Designing an antibody Fv against a Paraburkholderia terrae hydrolase

A tryptophan is the lone aromatic residue in a mostly helical site on this SGNH/GDSL hydrolase family protein from Paraburkholderia terrae. Its neighbours mix charged side chains with valine, leucine and isoleucine. Nothing here has been assayed: all structures and all effects on binding are a model's predictions.

The target sequence, possibly one domain of the protein: MRSEFRVLFVGNSYTTRNDMPTMLARLLEAGIPDMQVKVDVLAFGGASLAAHWNRGEVQKRLAAQKWNAVVLQDQSTRPLRALKSMQEHVRRFVDEIQISGAKPYLYMTWARKNDPASQANIVTAFQGLAKVTGARVIPVGLA

The starting Fv: VH: EVQLVESGGGLVKPGGSLKLSCAASGFTFSEYLMSWVRQTPEKRLELVAHISSMGLMTYYPDTVKGRFTISRDNAKNTLYLQMSSLKSEDTAMYYCTRTDLGIRGFDYWGQGTTLTVSS VL: DIVMTQSHKFMSTSVGDRVSITCKASQDVEDDLAWYQQRPGQSPKLLIYSASNRFTGVPDRFTGSGSGTDFTFTISSVQAEDLAVYYCQQYYSHPDTFGGGTKLEIK

Backbone model:
Amino acid sequence: MRSEFRVLFVGNSYTTRNDMPTMLARLLEAGIPDMQVKVDVLAFGGASLAAHWNRGEVQKRLAAQKWNAVVLQDQSTRPLRALKSMQEHVRRFVDEIQISGAKPYLYMTWARKNDPASQANIVTAFQGLAKVTGARVIPVGLA
Amino acid sequence: EVQLVESGGGLVKPGGSLKLSCAASGFTFSEYLMSWVRQTPEKRLELVAHISSMGLMTYYPDTVKGRFTISRDNAKNTLYLQMSSLKSEDTAMYYCTRTDLGIRGFDYWGQGTTLTVSS
Amino acid sequence: DIVMTQSHKFMSTSVGDRVSITCKASQDVEDDLAWYQQRPGQSPKLLIYSASNRFTGVPDRFTGSGSGTDFTFTISSVQAEDLAVYYCQQYYSHPDTFGGGTKLEIK
């Protein structure tokens, strides 16, 4: 019987419709051959991490059960347009996640099709967030 | 200058209770994870508790879970440890500690306050 | 719990010598490893975090290395004020755990 690896994905409904949690589960199971990966999603349309923090549901989920990993996805424009607020909310969530015993991850977003030149700035923003918060960045672009 | 000053230690009988305090200054207290770490008479260092910067999550090792409560008052820049059902093995120097998330080690420690649990 | 083992409880050295203190984790802790110095009568002070990064204000003679399960703390040229107990600590997994300490004596 396979051991269970529980992941909470905190994001928005657009990402859920693109089947990203299923792809993440497959990637993780390939790296952990005797584990069943279960990904629970907490998302709503256009959600930023600030909005998630203010709703309080992530904090409730962290308190209600044990998680192995928590993946944080901010709204896709926030790394470029609201980095200070993004950094503060990532810090708050990583703080809670680490106390809960889970490993915190940042889901790196990619440049929108109408602004592909911004990808380098997005990478720089996520690398900086990883340094100051201790979270690891999950590279996007596996598809 | 970061300062952490513990107080409230003393001599307590087994089964008794005591509350420790830690006054913090020189940094924005509400932005930091805080912890209690103790050093036994044998000089072993042991985690006692963690509390998140906003006070929403706590962690306790099994040795103290259910007997100790960590809390904080961010308006007063003060960390607390409420201890109950004290045992002789709780005898130690208790340190208030701070953690920067980018570092994750305990980057600043207070001078400590001593708890002795003895008949 | 992850057990952190410092195999030497005591080490003797002389001013100017190079000394290395080892720490072994019972499981892979990646680089989530810190080193602390505790001088007599003082509280611990952070020296090294993330296995190899010096904390602010820590002199260059203090270095850390290793990853996974095997870690080394080195003082390149011991000074008299380095008389202390040195602790490793993992923060990879709860509970955070410390090694038993290595007391450095200067002779």
């Amino acid at each position: 019987m396979r051991s269970e690896f529980r992941v909470l994905f905190v994001g928005n409904s657009y990402t859920t419709r693109n089947d990203m949690p299923t792809m993440l589960a497959r990637l993780l199971e390939a790296g952990i051959p005797d584990m069943q990966v279960k990904v629970d999603v907490l998302a709503f349309g256009g959600a930023s991490l600030a909005a998630h923090w203010n709703r309080g549901e992530v904090q409730k989920r962290l308190a209600a059960q044990k998680w192995n990993a928590v993946v944080l996805q901010d709204q896709s424009t926030r790394p470029l347009r609201a980095l200070k607020s993004m950094q503060e909310h990532v810090r708050r969530f990583v703080d809670e996640i680490q106390i809960s015993g889970a490993k915190p991850y940042l889901y790196m977003t990619w440049a929108r099709k109408n602004d592909p030149a911004s990808q380098a700035n997005i990478v720089t923003a996520f690398q900086g967030l990883a340094k100051v918060t201790g979270a690891r960045v999950i590279p996007v672009g596996l598809a | 200058e970061v300062q952490l000053v513990e107080s409230g230690g003393g001599l307590v009988k087994p089964g008794g209770s005591l509350k420790l305090s830690c006054a913090a200054s020189g940094f924005t207290f509400s932005e930091y994870l805080m912890s209690w770490v103790r050093q036994t008479p044998e000089k072993r260092l042991e985690l006692v508790a963690h509390i998140s910067s906003m006070g929403l999550m706590t962690y306790y090792p099994d040795t103290v879970k259910g007997r100790f409560t960590i809390s904080r008052d961010n308006a007063k820049n003060t960390l607390y440890l409420q201890m109950s059902s004290l045992k002789s093995e709780d005898t130690a120097m208790y340190y208030c500690t701070r953690t920067d998330l980018g570092i994750r080690g305990f980057d600043y420690w207070g001078q400590g306050t001593t708890l002795t649990v003895s008949s | 719990d992850i057990v952190m083992t410092q195999s030497h409880k005591f080490m003797s050295t002389s001013v100017g010598d190079r000394v290395s203190i080892t720490c072994k984790a019972s499981q892979d802790v990646e680089d989530d490893l810190a080193w602390y110095q505790q001088r007599p009568g003082q509280s611990p002070k952070l020296l090294i975090y993330s296995a190899s990064n010096r904390f602010t204000g820590v002199p260059d003679r203090f270095t850390g290395s290793g990853s996974g399960t095997d870690f080394t703390f080195t003082i390149s040229s011991v000074q008299a004020e380095d008389l202390a107990v040195y602790y490793c600590q993992q923060y990879y997994s709860h509970p955070d755990t410390f090694g038993g300490g290595t007391k450095l004596e200067i002779k």

Binder residues carry H: for the heavy chain or L: for the light chain, and target residues have no prefix. Numbering is sequential along each chain and follows no antibody scheme. Each mutant is made from the running best, initially the starting Fv, and compared with it.

1. Would you expect H:M57→L to help this binder engage the target? No, it should hinder engagement badly. In CDR-H2, the methionine lies against A63, E96, I99 and S100, and its backbone hydrogen-bonds to E96. With leucine, no reliable complex is predicted. Both side chains are hydrophobic, so shape may be the problem: leucine is shorter and branched, while methionine can bend along a surface. The starting Fv remains the running best.

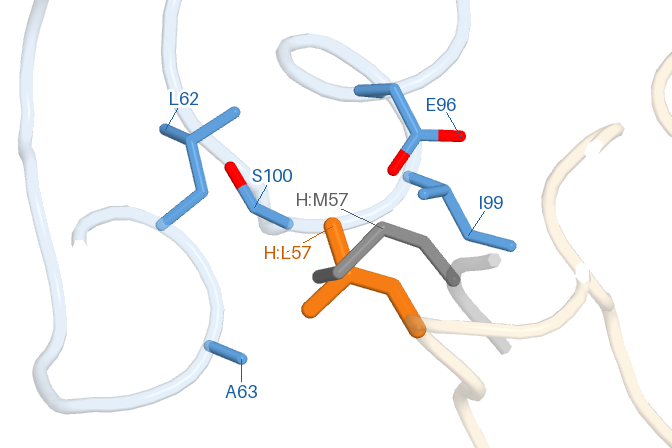
H:M57→L near A63, E96, I99 and S100, with the old side chain gray, the new one orange and target residues blue. These views use one predicted model apiece and draw its polar contacts as dashes; only those that persist from model to model count as bonds in the text.

2. What would you expect H:E31→Y + H:L101→Y to do to binding strength, if anything? The prediction is weaker binding. H:Y31 in CDR-H1 touches R92, giving up the glutamate's contact with R91. In CDR-H3, H:L101 rests on R91, V94, D95 and T133, whereas the tyrosine meets Q98 and I99 and bonds to D95 through its backbone. The binder shifts, and H:S52 and H:S53 lose hydrogen bonds to E96, R91 and D95 that the new contacts apparently cannot make up for. The added bulk may displace it, though neither ring can be blamed alone. The pair is dropped.

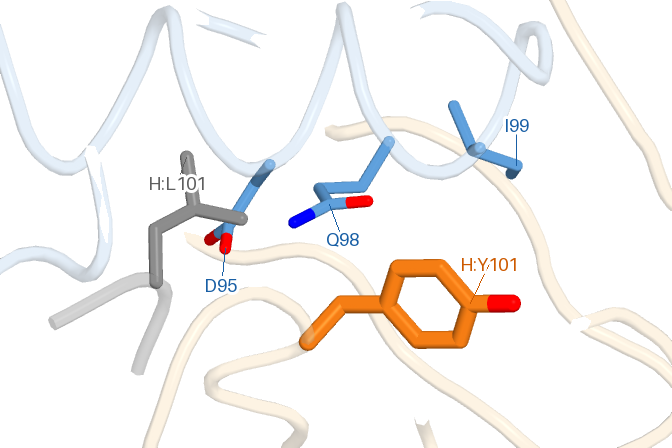
H:L101→Y beside D95, Q98 and I99, with the old binder laid onto the new pose.

3. Is H:S52→R + H:L56→Y a gain, a loss or neutral for binding? A large predicted loss. In CDR-H2, H:S52 hydrogen-bonds to E96, and H:L56 leans on W53 and E96. Arginine could in principle pair with the glutamate and tyrosine stack on the tryptophan, yet the mutant finds no dependable placement. Crowding of the loop is a plausible cause. Neither replacement is kept.

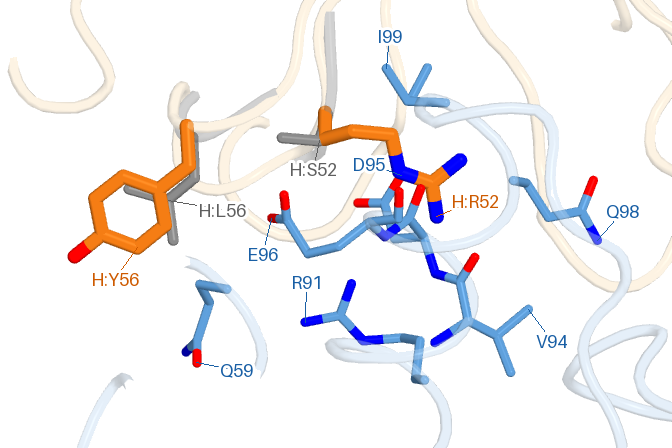
H:S52→R + H:L56→Y laid onto the earlier design's pose, near D95, E96 and I99.

4. Would you expect H:G102→M to help the binder engage? No, it should be a serious hindrance. This CDR-H3 glycine makes a backbone-to-backbone hydrogen bond with V132, and with methionine the model cannot settle on a bound arrangement. Glycine allows close approach and unusual backbone angles, which this loop may rely on in its present form. The glycine stays.

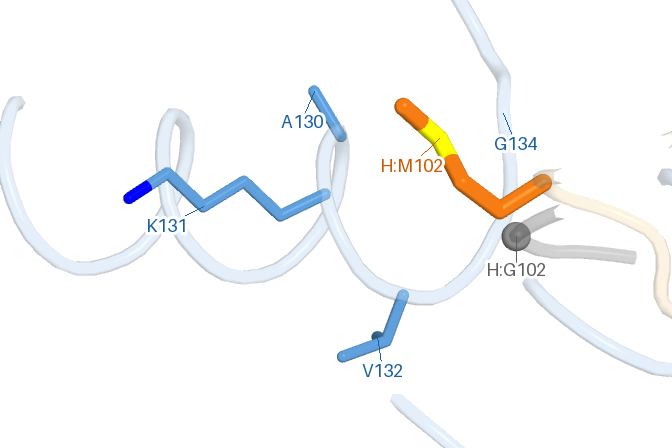
H:G102→M beside K131, V132 and G134.

5. What, if anything, should H:E31→I do to binding strength? Probably nothing, according to the model. Isoleucine touches R91 and keeps the backbone hydrogen bond to it, just as glutamate does, which suggests that the charge contributes little. Elsewhere, the backbone bond from H:M57 to E96 disappears without evident cost. The running best is unchanged.

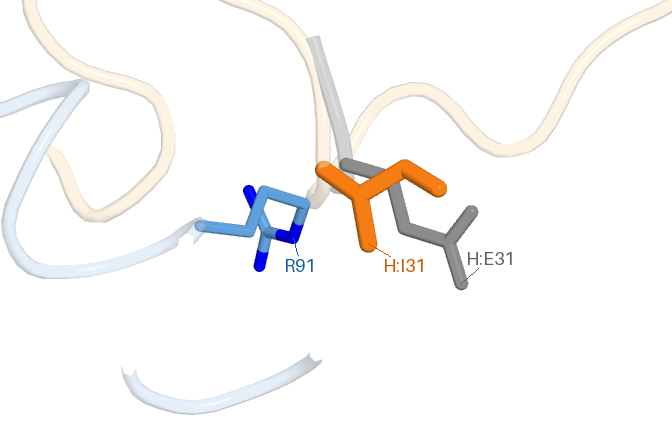
H:E31→I next to R91.

6. Would you call H:S52→T a gain, a loss or neutral? A loss, and the computed drop is steep. Threonine retains the hydroxyl that serine offers to E96, but no convincing complex emerges. It adds only a methyl group, so the space here may be very tight, or branching next to the backbone may disturb the loop. A tight fit would also be consistent with the arginine in mutant 3. Serine is retained.

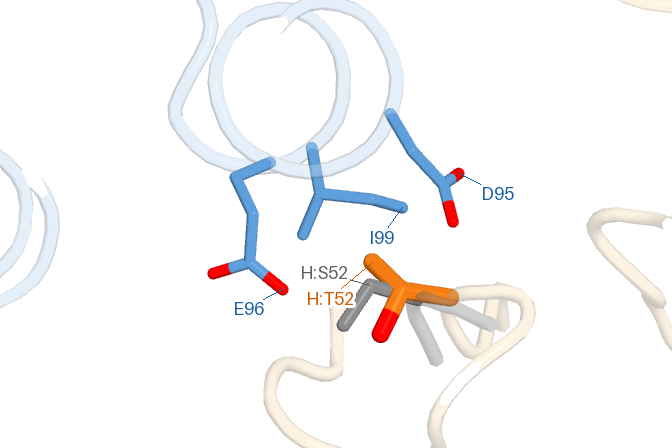
H:S52→T near D95, E96 and I99.

7. Should H:S53→K + H:M57→N help the binder engage? No, engagement is predicted to suffer greatly. H:S53 hydrogen-bonds to R91 and D95, with its backbone also bonding to D95. The mutant's position on the target is too uncertain to read. Lysine would bring a long, positive side chain near R91, and asparagine would remove much of the hydrophobic surface facing I99; either could be responsible. Both are discarded.

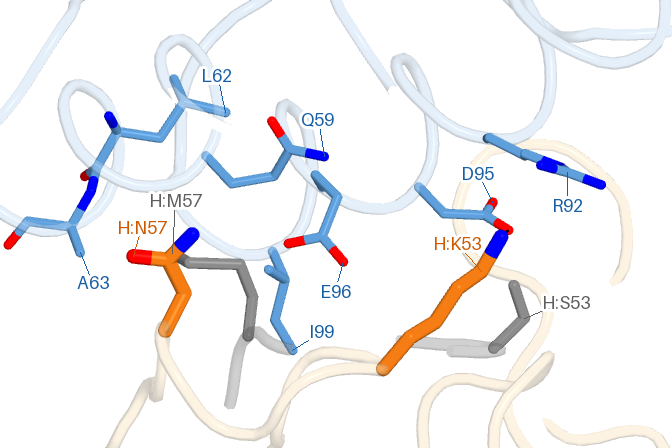
H:S53→K + H:M57→N near R92, D95, E96 and I99.

8. How would you expect H:Y59→F + H:R104→N to affect binding strength? It is predicted to weaken sharply. H:Y59 in CDR-H2 only grazes I99, and H:R104 in CDR-H3 only grazes Q98, yet the model no longer places the Fv reliably. Such faint contacts do not explain the result; one or both residues may support the loops themselves. The running best stands.

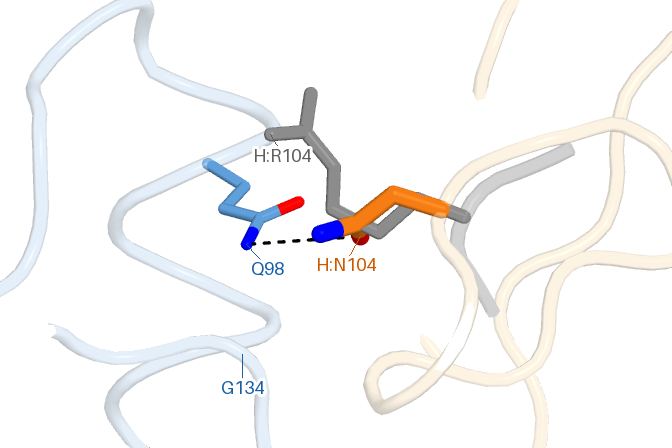
H:R104→N with Q98 and G134.

9. Is H:L56→S + H:L101→M a gain, a loss or neutral? A predicted gain. H:S56 trades leucine's contact with W53 and E96 for a hydrogen bond to E96. H:M101 keeps V94 and D95 and reaches Q98, with less contact to R91 and T133, while H:M57 loses its backbone bond to E96. A small hydroxyl suits an exposed carboxylate, and a flexible chain may follow the helix better, but the credit cannot be divided. This mutant becomes the running best.

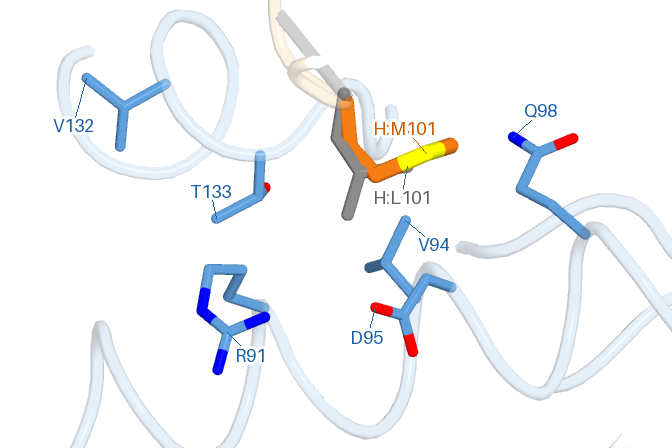
H:L101→M among R91, V94, D95, Q98 and T133.

10. Would you expect H:L33→Q to help the binder engage? Yes, it should help. The CDR-H1 leucine touches only I99. Glutamine preserves that contact and adds hydrogen bonds to D95 and Q98, probably because its carbon stem can lie against the isoleucine while its amide reaches polar partners. H:M101 also gains contact with R91 and a backbone bond to Q98, and H:S52 meets I99. H:E31 lets go of R91 but escapes the like charge of E88. The replacement joins the running best.

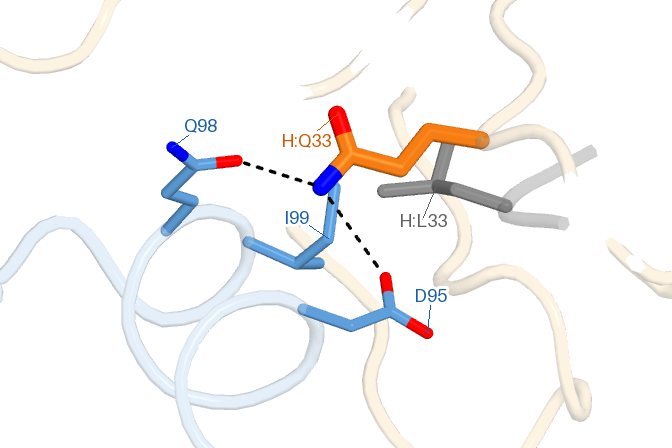
H:L33→Q beside D95, Q98 and I99.

11. What should L:D32→E do to binding strength? Probably nothing, by this prediction. The CDR-L1 aspartate scarcely reaches K103 and R136, on the target's strands, while the longer glutamate forms salt bridges with both. Exposed ion pairs often repay little more than the cost of shedding water, and H:R104 now sits near the like-charged K103, which may offset any benefit. The replacement is not carried forward.

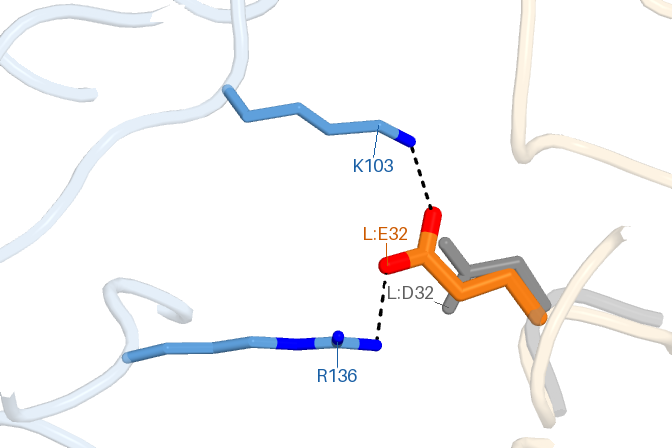
L:D32→E facing K103 and R136.

12. Does H:D100→E + H:G102→F count as a gain, a loss or neutral? Neutral, as modelled. In CDR-H3, H:D100 brushes V132, and glutamate finds no lasting partner. H:F102 gives up the backbone bond to V132 but lies against K131 and G134. H:M54 and H:M57 gain contacts, while H:M101 leaves Q98. Mutant 4 therefore cannot mean that only glycine fits: the ring's contacts, the neighbouring replacement or the updated running best may compensate. Neither replacement is adopted.

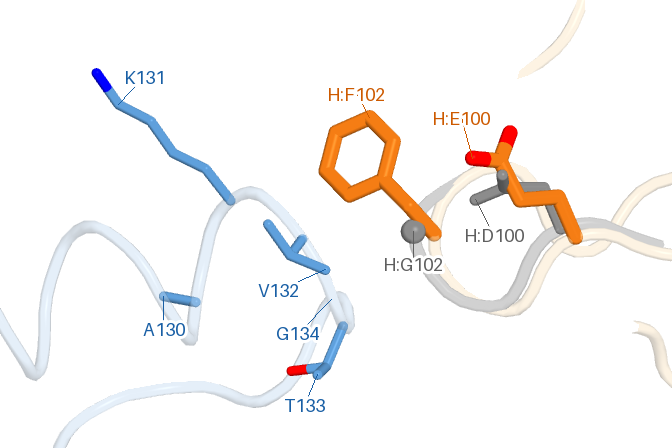
H:D100→E + H:G102→F near K131, V132, T133 and G134.

13. Should L:Y92→D help the binder engage? No, predicted engagement seems unaffected. The CDR-L3 tyrosine rests against K103 and bonds to it through the backbone. Aspartate substitutes a salt bridge, and L:E30 and L:D32 pair with the same lysine. This looks like an even trade, perhaps because the acids must share a single positive charge. Tyrosine stays.

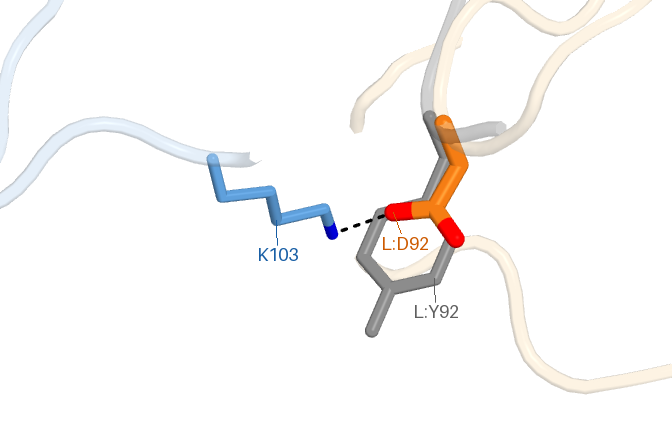
L:Y92→D next to K103.

14. What would you expect H:M101→L + L:H94→Y to do to binding strength? The model predicts much weaker binding. Back at H:101, leucine touches R91, D95 and T133 but loses methionine's contacts with V94 and Q98. In CDR-L3, L:H94 hydrogen-bonds to the backbone of Q98 and I99; tyrosine merely lies against those residues. Histidine's ring nitrogens seem well suited to the exposed backbone at this helix end, although the two replacements cannot be judged separately. The pair is set aside.

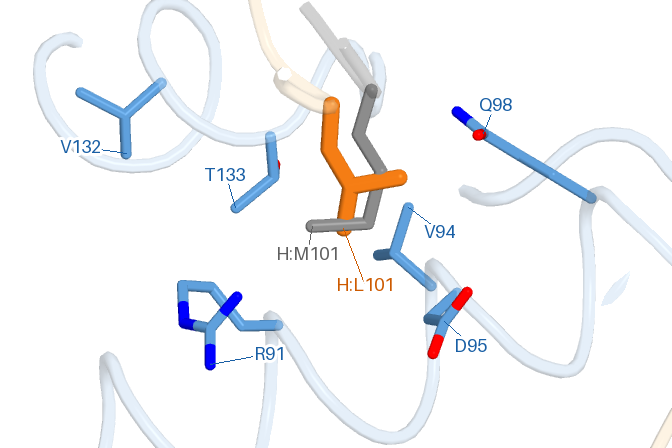
H:M101→L among R91, V94, D95, Q98 and T133.

15. Is H:H50→P a gain, a loss or neutral? The prediction is a gain. At the start of CDR-H2, histidine and proline both touch I99. With proline, H:M54 settles against W53 and R92, and L:H94 against I99, while H:S52 loses I99 and H:M101 loses R91 and its backbone bond to Q98. These exchanges give no clear explanation, but a compact, nonpolar ring may suit the isoleucine or help set the loop's shape. This mutant is the new running best.

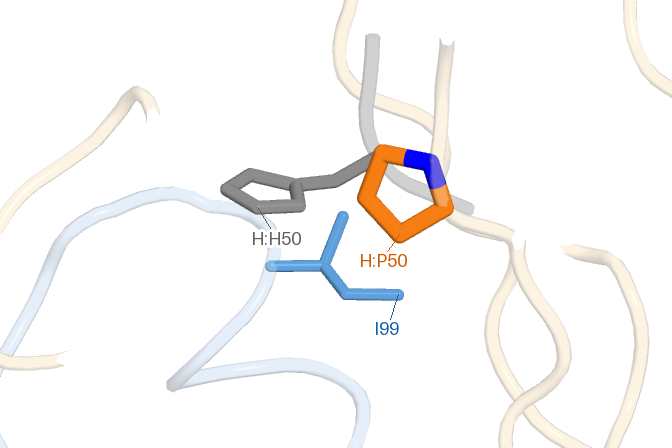
H:H50→P beside I99.

16. Would you expect H:G105→A to help the binder engage? No, it should make little difference. Neither glycine nor alanine at this CDR-H3 position keeps any contact with the target, so the extra methyl presumably has nothing to offer it. H:R104 moves near the like-charged K103 without an apparent penalty. The running best keeps its glycine.

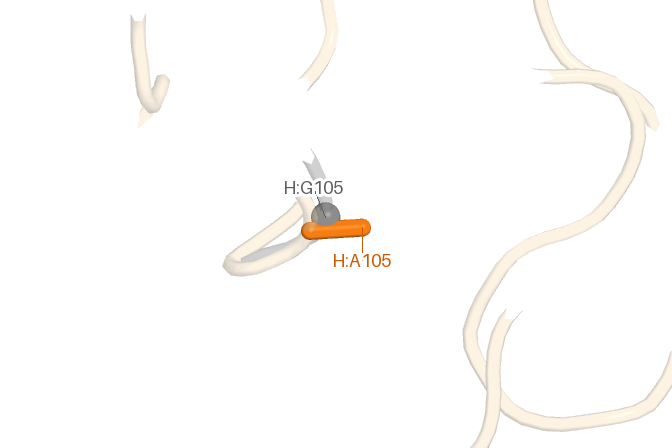
H:G105→A, with no target residue close enough to be drawn.

17. What should H:S56→D + H:M57→E do to binding strength? It is expected to fall a long way. H:S56 hydrogen-bonds to E96, and H:M57 covers E96, I99 and S100. With both made acidic, the model finds no trustworthy complex. Repulsion from E96 is a likely cause, along with lost hydrophobic cover for I99. Neither replacement is kept.

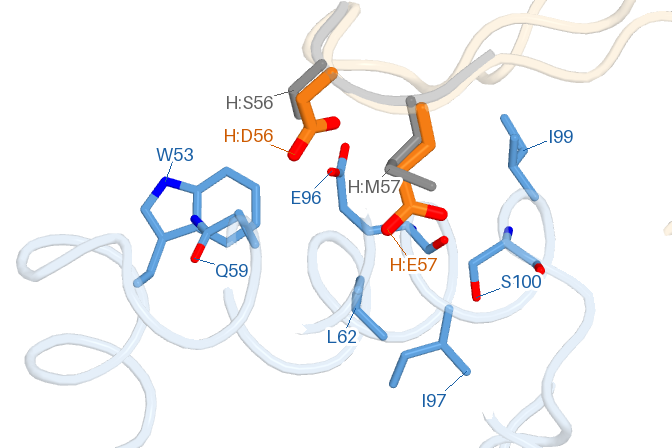
H:S56→D + H:M57→E laid onto the earlier design's pose, near W53, E96, I99 and S100.

The overall best is mutant 15, which carries H:L33→Q + H:H50→P + H:L56→S + H:L101→M. Its predicted binding is far better than that of the starting Fv, and the model is confident about its interface.

Its sequence: VH: EVQLVESGGGLVKPGGSLKLSCAASGFTFSEYQMSWVRQTPEKRLELVAPISSMGSMTYYPDTVKGRFTISRDNAKNTLYLQMSSLKSEDTAMYYCTRTDMGIRGFDYWGQGTTLTVSS VL: DIVMTQSHKFMSTSVGDRVSITCKASQDVEDDLAWYQQRPGQSPKLLIYSASNRFTGVPDRFTGSGSGTDFTFTISSVQAEDLAVYYCQQYYSHPDTFGGGTKLEIK

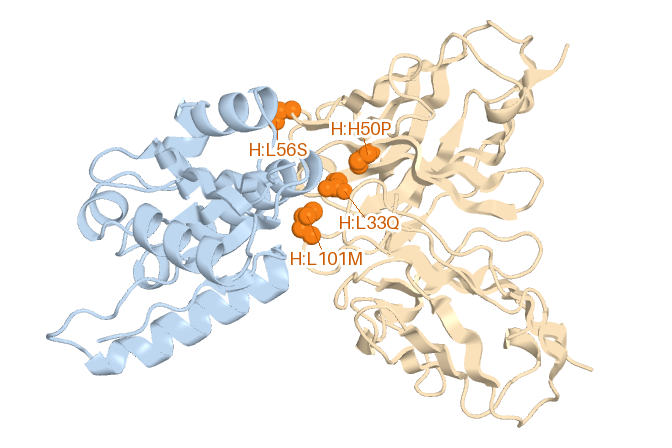
The whole final complex, with the target pale blue, the binder pale orange and side chains that differ from the start as orange spheres.

The predictions favor a binder centred on the helix from R91 to S100. Its polar face calls for small or neutral hydrogen-bonding side chains: serine at H:52 and H:56 for E96, serine at H:53 for R91 and D95, and glutamine at H:33 for D95 and Q98. Close-fitting nonpolar contacts complete the patch, with proline at H:50 and methionine at H:57 against I99, methionine at H:101 along V94, D95, Q98 and T133, and methionine at H:54 on W53 and R92. Histidine at L:94 bonds to the backbone at the helix end, and glycine at H:102 to that of V132. Support for H:53, H:56, H:101 and L:94 comes only from paired replacements, and H:54 is never varied.

The edges look more tolerant. H:31 accepts isoleucine and H:105 alanine, while salt bridges to K103 and R136, beyond the one from L:E30 to R136, bring no predicted benefit. The predictions argue against extra bulk at H:52, replacing the methionine at H:57, acids facing E96, and methionine at H:102. They also advise caution with conservative-looking replacements in CDR-H2, where a single added methyl can undo the modelled complex.